# Substitutions in a minibinder against alkylmercury lyase

The target is alkylmercury lyase from Actinomycetes.

Target sequence: MKPAPVTIELLYVPDCPLVDRVRTTLRKCLSHMDIPVDLLEHEGDYPSPTLVIDGLDVTTGQPPTSQVCCRFDLPTADQITAALTTRQH

Starting binder sequence: PNFSDADLEGVAKFHIKQIKKKNLVGLSDDEVVEPNRDVIAPLDSKARRKFIRFLKREFRKLKAAQ

Co-folded model of the target and the binder:
Amino acid sequence: MKPAPVTIELLYVPDCPLVDRVRTTLRKCLSHMDIPVDLLEHEGDYPSPTLVIDGLDVTTGQPPTSQVCCRFDLPTADQITAALTTRQH
Amino acid sequence: PNFSDADLEGVAKFHIKQIKKKNLVGLSDDEVVEPNRDVIAPLDSKARRKFIRFLKREFRKLKAAQ
């Protein structure tokens, strides 16, 4: 049985200065994993940038907030890998 | 991770745009920094000082344009 694709969501404000850093980190993590992924990007009124895996903000481990902000607490490669690895088990 | 001056400046500009949208231009320079304590928590001391400098500069520009 093939596993279903992992849905990953990237949330950010228009002209977010930091979203490319998150894209780059995510791409690196995925290049080391052989898993199917469905990446969705949402530009709008979000805490920005926020990476969501399995309904949870990777940085906080909690559902994303509705606060519109720009943040420096970006998901690390270790956090992304851990979130994806936990899901596969 | 190291954030560039452009990263710090861009984030500072965003937060000042939010201050304008919320009609909070009456804050003092120190009061504009205080609500952003959670934002700067991940930054090292050098990056924090740079970010605070950009934040105050952009806030003063906003006030001058009113």

All structures and binding effects here are computational predictions, not experimental measurements.

## Glutamine in place of Pro1, serine in place of Ala47

The starting binder is the first template, the best design so far against which a candidate is compared. Its Pro1 grazes target Arg21, while Ala47, in its fourth helix, makes no lasting contact. Do polar side chains here matter?

Predicted affinity is about the same, and the template stays. Gln1 only brushes target Arg21 and Leu74, and Ser47 finds no partner, suggesting that both positions are peripheral.

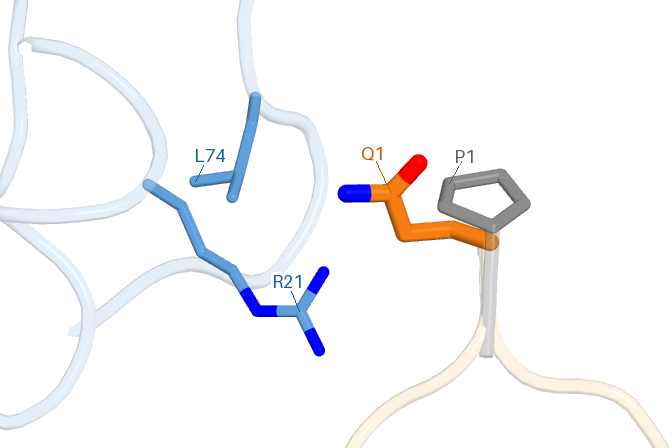
Glutamine (orange) in place of Pro1 (gray), with target Arg21 and Leu74 (blue). Throughout, dashed lines are the polar contacts of just the one model drawn; the text follows the consensus of the predictions, so the two can differ.

## Glutamate in place of Leu43

Leu43, in a binder loop, rests against target Phe72. Can a charged side chain take over?

Computed binding goes down, so leucine stays. Glu43 has no stable contact, probably because a carboxylate is a poor partner for a phenyl ring. Binder Asp38 and Ile40 gain backbone hydrogen bonds to target Cys70, but binder His15 loses its own hydrogen bond to that residue.

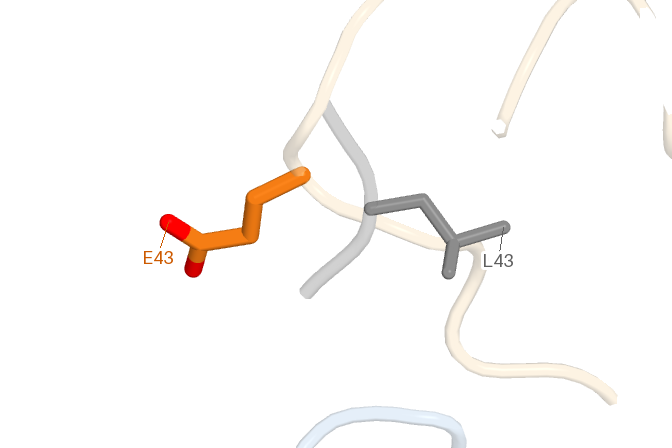
Glutamate in place of Leu43, with the old binder overlaid on the new pose and no target residue near enough to draw.

## Arginine in place of Phe3, isoleucine in place of Val11

The binder's loop residue Phe3 lies against target Leu18, Arg21, Phe72 and Leu74. Val11, in its first helix, meets target Leu18, Cys70 and Phe72. What happens when both change?

Predicted affinity decreases sharply, and the candidate is dropped. No reliable bound arrangement emerges. Arginine may be repelled by target Arg21, or isoleucine may crowd its site, but the effects cannot be separated.

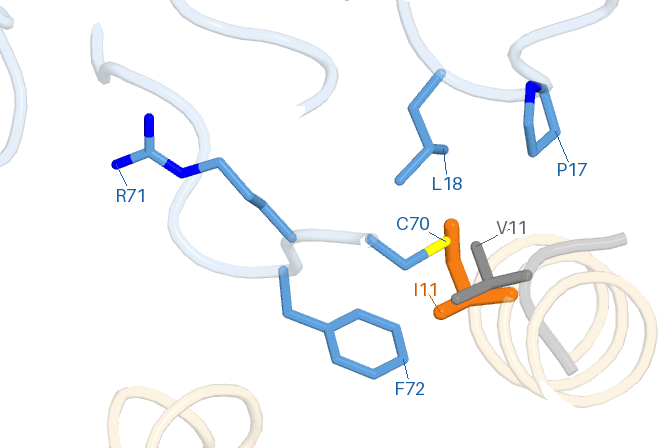
Isoleucine in place of Val11, with target Pro17, Leu18, Cys70, Arg71 and Phe72.

## Glutamate in place of Asn2, lysine in place of Phe51

Binder Asn2, in the opening loop, hydrogen-bonds through its backbone to target Arg21. Phe51, in the binder's fourth helix, touches target Phe72. How do two new charges fare?

The pair is predicted to weaken binding greatly and is discarded. The binder cannot be placed with confidence. Lysine is the likelier cause, since it puts a charge where two aromatic rings met, though neither substitution is tested alone.

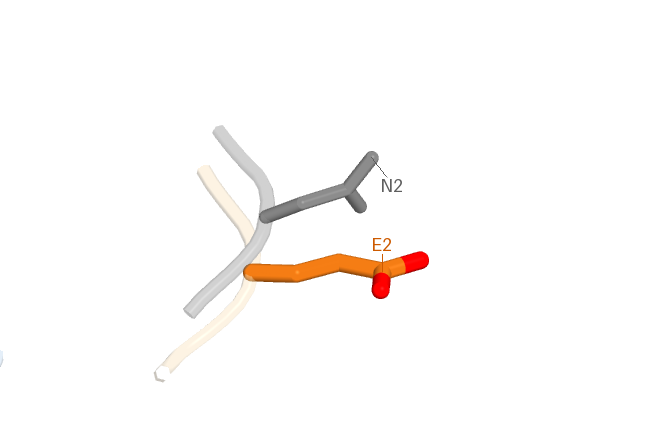
Glutamate in place of Asn2, overlaid on the earlier design's pose, with no target residue in drawing range.

## Valine in place of Phe3, isoleucine in place of Leu43

Both original binder residues touch target Phe72, and Phe3 also reaches target Leu18, Arg21 and Leu74. Is it enough to keep them hydrophobic?

Computed binding goes down steeply, leaving the template as it is. The modelled complex is too uncertain to show contacts. Size and shape probably matter: valine lacks the ring's reach, and isoleucine branches closer to the backbone than leucine.

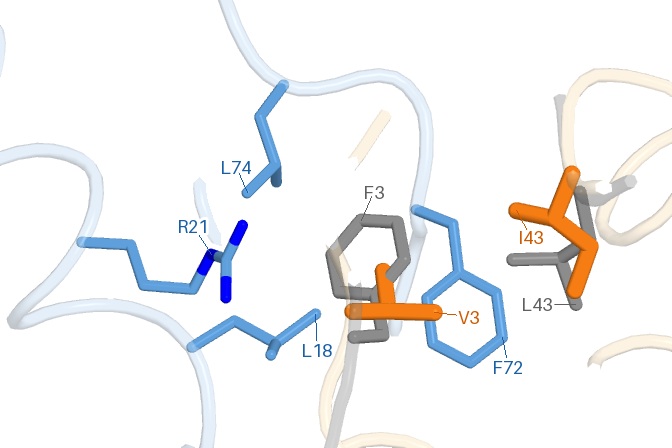
Valine in place of Phe3 and isoleucine in place of Leu43, overlaid on the earlier pose, with target Leu18, Arg21, Phe72 and Leu74.

## Isoleucine in place of Pro1, alanine in place of Leu43

Binder Pro1 skims target Arg21, while binder Leu43 leans on target Phe72. What comes of enlarging one and shrinking the other?

This combination is expected to hurt binding and is not kept. Ile1 reaches target Leu74 and Thr76, but Ala43 loses Phe72. Contacts elsewhere shift just as they do with glutamate at position 43, which points to the missing leucine as the shared cause.

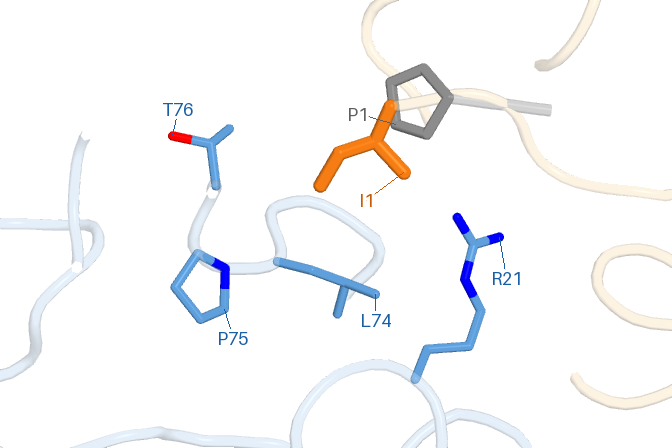
Isoleucine in place of Pro1, with target Arg21, Leu74, Pro75 and Thr76.

## Glutamate in place of Asp7, leucine in place of Ile40

Asp7, in the binder's first helix, touches target Leu18 and forms a salt bridge with target Arg21. Ile40, in its third helix, has no consistent contact. Do two conservative substitutions register?

Predicted affinity increases, and this candidate becomes the template. Glu7 keeps both interactions and also packs against Arg21, while Leu40 stays out of contact. Glutamate's extra methylene may let it lie more snugly along the target helix, although a contribution from Leu40 cannot be excluded.

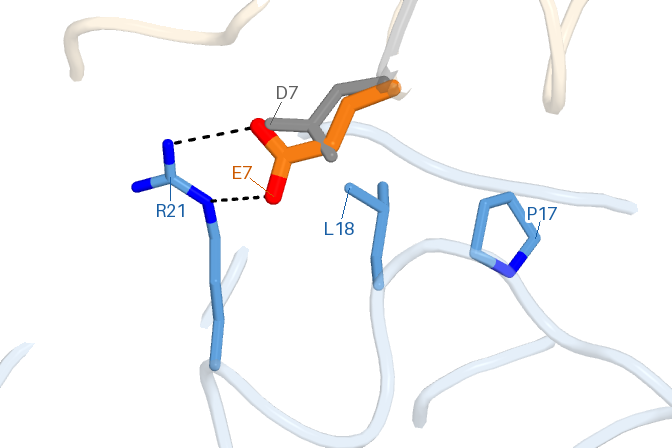
Glutamate in place of Asp7, with target Pro17, Leu18 and Arg21.

## Glutamate in place of Asp29, serine in place of Ala47

Neither Asp29, in the binder's second helix, nor its Ala47 engages the target. What does lengthening this aspartate do, alongside the serine?

Computed binding holds level, and neither substitution is adopted. The new side chains also lack target partners, so the added reach presumably has nothing to act on.

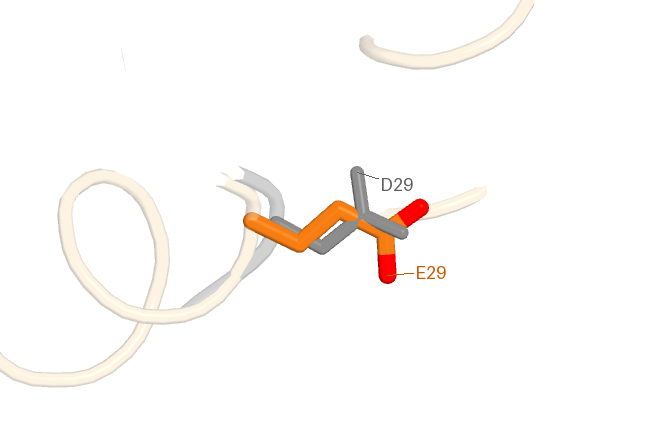
Glutamate in place of Asp29, with no target residue close enough to show.

## Glutamine in place of Pro1, lysine in place of Ser45

In the current template, neither Pro1 nor the fourth-helix residue Ser45 has a regular target partner. Does adding an amide and a positive charge change anything?

Predicted affinity hardly moves, so the template stands. Gln1 makes only glancing contact with target Arg21, and Lys45 forms no persistent interaction, which likely explains the indifference.

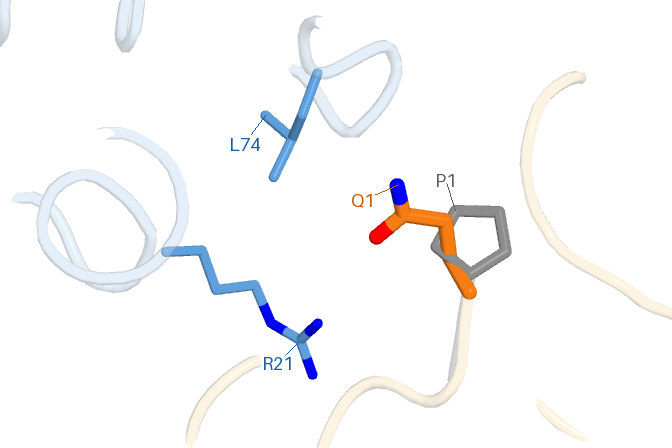
Glutamine in place of Pro1, with target Arg21 and Leu74.

## Lysine in place of Val11

Binder Val11 sits among target Leu18, Cys70 and Phe72. How does this site receive a long, charged side chain?

Lysine is predicted to weaken binding severely and is rejected. It keeps those neighbors, adds target Pro17 and hydrogen-bonds to the backbone of target Ser48, but binder His15 loses its hydrogen bond to Cys70. Burying a charge and accommodating the longer chain probably cost more than the new contacts return.

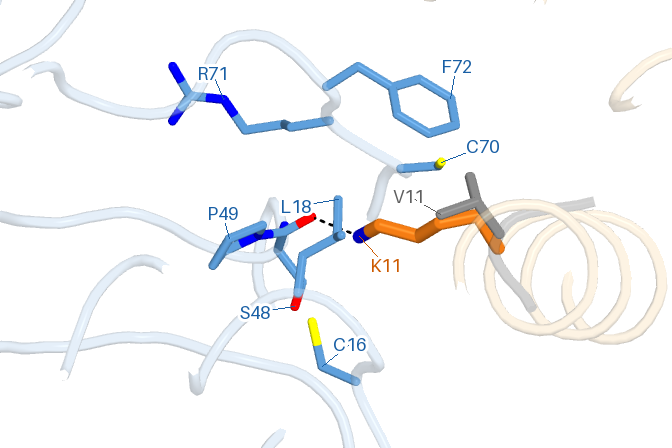
Lysine in place of Val11, with target residues including Leu18, Ser48, Cys70 and Phe72.

## Tyrosine in place of Phe3, methionine in place of Ser4

In the binder's opening loop, Phe3 contacts target Leu18, Arg21, Phe72 and Leu74, while Ser4 just reaches Arg21. What do a ring hydroxyl and a longer neighbor bring?

The expected effect on binding is negligible, and the template is retained. Tyr3 preserves the ring's contacts and adds a hydrogen bond to the backbone of target Phe72. Met4 still only skims Arg21, so the loop seems to do much the same job.

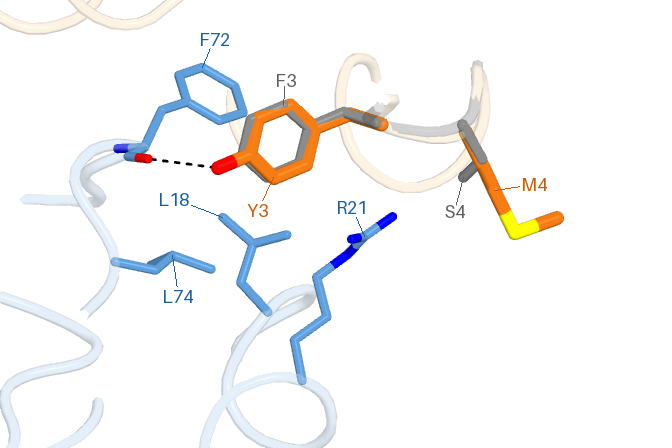
Tyrosine in place of Phe3 and methionine in place of Ser4, with target Leu18, Arg21, Phe72 and Leu74.

## Arginine in place of Glu7, proline in place of Phe14

Along the binder's first helix, Glu7 pairs with target Arg21, and Phe14 covers target Val13, Cys69 and Cys70. What follows from reversing the charge and exchanging the ring?

Predicted affinity decreases drastically, and the candidate is set aside. No dependable pose is found. Either substitution could be responsible: arginine faces a like charge, while proline removes an aromatic surface and tends to break helices.

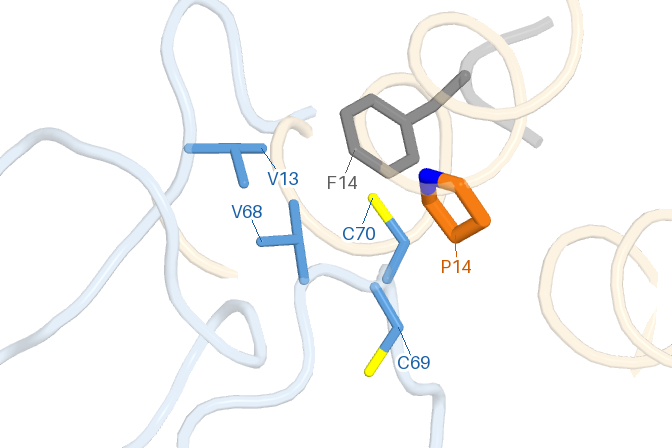
Proline in place of Phe14, overlaid on the earlier pose, with target Val13, Val68, Cys69 and Cys70.

## Glutamine in place of Pro1 and serine in place of Ala47, revisited

The template now carries Glu7 and Leu40, and its Pro1 and Ala47 make no sustained target contact. Does this pair behave differently in that background?

Computed binding is again essentially unchanged, and the pair is left behind. Neither Gln1 nor Ser47 settles against the target, consistent with both lying outside the working interface.

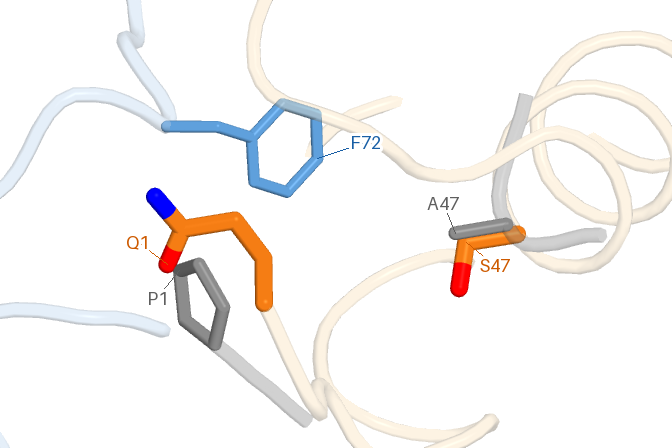
Glutamine in place of Pro1 and serine in place of Ala47, with target Phe72.

## Tyrosine in place of Phe3

Binder Phe3 spans target Leu18, Arg21, Phe72 and Leu74. What does tyrosine do without an accompanying methionine?

Predicted affinity stays about level, so phenylalanine remains. Tyr3 keeps the same neighbors and again hydrogen-bonds to the Phe72 backbone. That bond may merely repay the cost of taking the hydroxyl out of water.

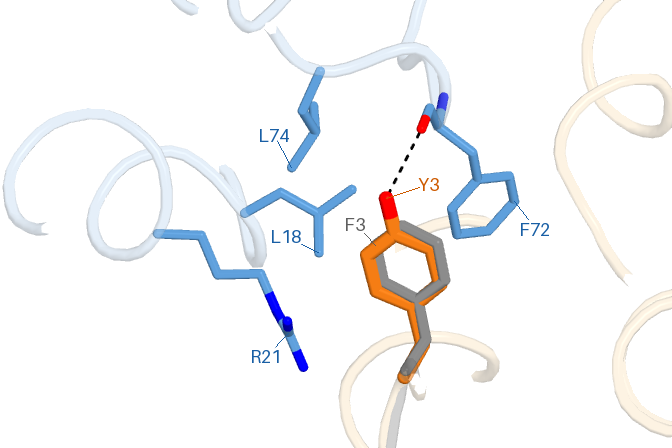
Tyrosine in place of Phe3, with target Leu18, Arg21, Phe72 and Leu74.

## Tyrosine in place of Leu8

Leu8, in the binder's first helix, presses against target Phe72. How does a larger, aromatic side chain fare here?

Tyrosine is predicted to strengthen binding greatly, making this candidate the new template. Tyr8 still contacts only Phe72, but binder Val11 now reaches target Pro17, and binder His15 meets target Cys69. Ring against ring may be a better fit that also seats the helix more closely.

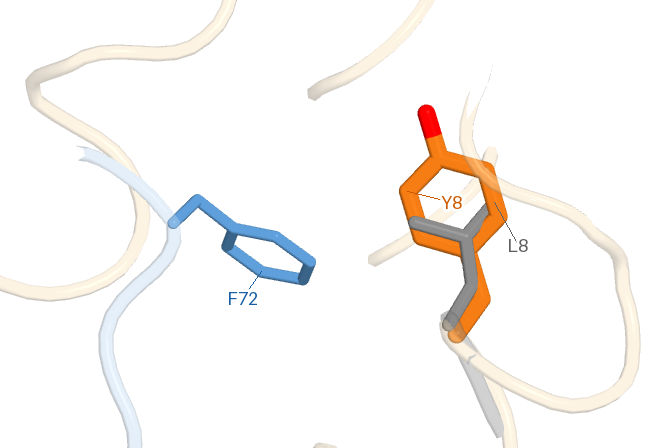
Tyrosine in place of Leu8, with target Phe72.

## Asparagine in place of Lys17, tyrosine in place of Pro42

In this template, Lys17 of the first helix forms a salt bridge with target Asp15. Pro42, in a binder loop, lies against target Phe72 and Asp73. What results from a neutral amide and another aromatic ring?

Computed binding goes down a long way, and both originals stay. Asn17 loses the salt bridge, Tyr42 touches only Asp73, and the contacts just gained by binder Val11 and His15 disappear. Lost charge pairing and a less rigid loop may both contribute.

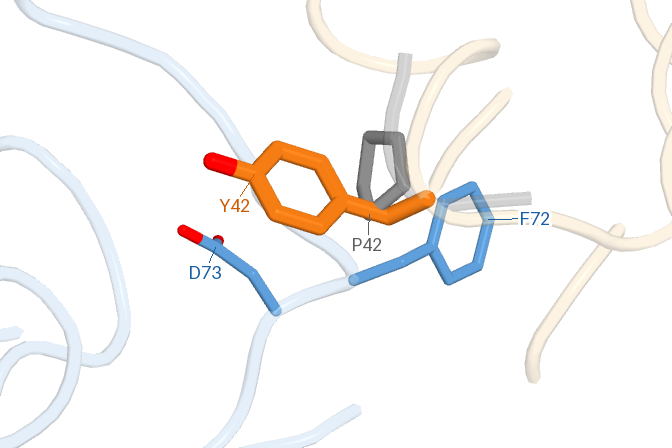
Tyrosine in place of Pro42, with target Phe72 and Asp73.

## Tryptophan in place of Phe3

Binder Phe3 still nestles among target Leu18, Arg21, Phe72 and Leu74. Does a double ring suit this patch?

Tryptophan is expected to hurt binding and is not carried forward. Trp3 touches the same residues, so the contacts do not explain the decline. The bulkier ring may simply fit less comfortably than phenylalanine or tyrosine.

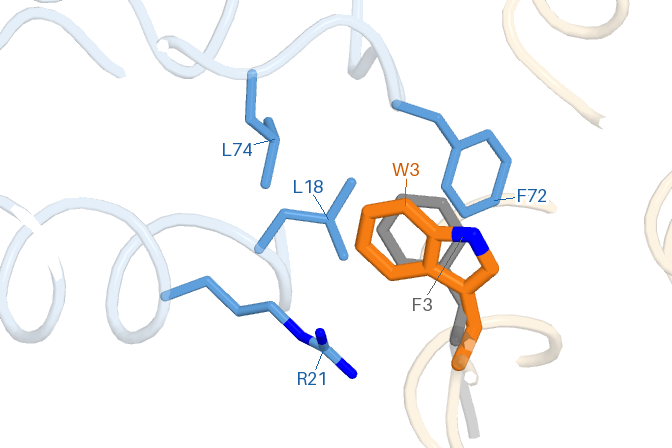
Tryptophan in place of Phe3, with target Leu18, Arg21, Phe72 and Leu74.

## Tryptophan in place of Val11, methionine in place of Phe14

Binder Val11 contacts target Pro17, Leu18, Cys70 and Phe72, while binder Phe14 covers target Val13, Val68, Cys69 and Cys70. What if the aromatic bulk moves one helical turn?

Predicted affinity decreases sharply, and the template holds. Trp11 reaches further, to target residues including Cys16, Ser48 and Pro49, and hydrogen-bonds to the backbone of target Arg71. However, Met14 retains only Val13, and binder His15 loses its hydrogen bond to target Cys70. Crowding at position 11 and lost coverage at position 14 are both plausible causes.

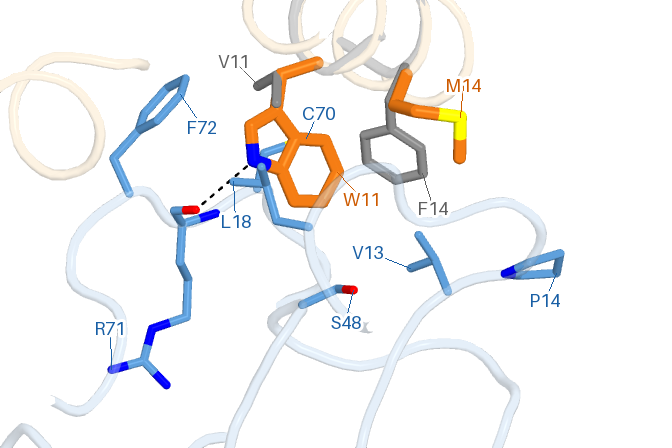
Tryptophan in place of Val11 and methionine in place of Phe14, with target residues including Val13, Ser48, Cys70, Arg71 and Phe72.

## What this target wants from a binder

The best design carries glutamate in place of Asp7, tyrosine in place of Leu8 and leucine in place of Ile40. Its interface is confidently modelled, and its predicted affinity is far above that of the starting binder.

Final sequence: PNFSDAEYEGVAKFHIKQIKKKNLVGLSDDEVVEPNRDVLAPLDSKARRKFIRFLKREFRKLKAAQ

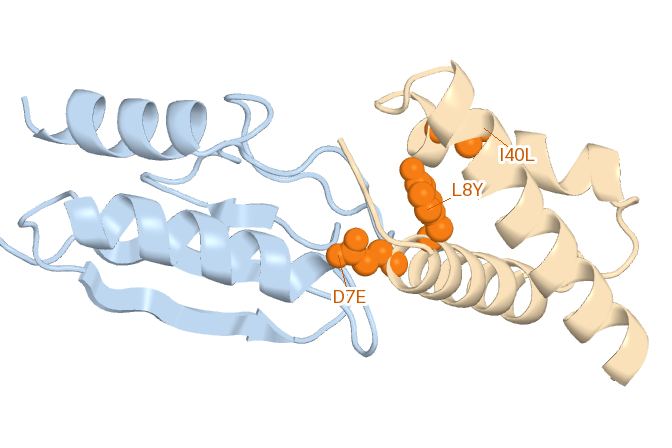
The final complex, with the target pale blue, the binder pale orange and side chains that differ from the start as orange spheres.

The predictions favor a hydrophobic cradle for target Phe72, formed by binder Phe3, Tyr8, Val11, Val39, Pro42, Leu43 and Phe51. Tyrosine at position 8 gives the clearest gain. Position 3 accepts phenylalanine or tyrosine, while compact valine at 11 and leucine at 43 fare best among the residues tried.

Beside this core, the favored binder has Phe14 over target Val13 and Val68 to Cys70, and His15 hydrogen-bonded to the Cys70 backbone. It also matches charges, pairing its Glu7 with target Arg21 and its Lys17 with target Asp15, though the evidence for positions 7, 14 and 17 comes from paired substitutions.

The predictions argue against putting charge into the cradle, shrinking its side chains, or placing tryptophan at position 3 and probably 11. Peripheral substitutions offer little, and extra contacts appear to be a poor trade when they disturb the existing fit around target Cys70 and Phe72.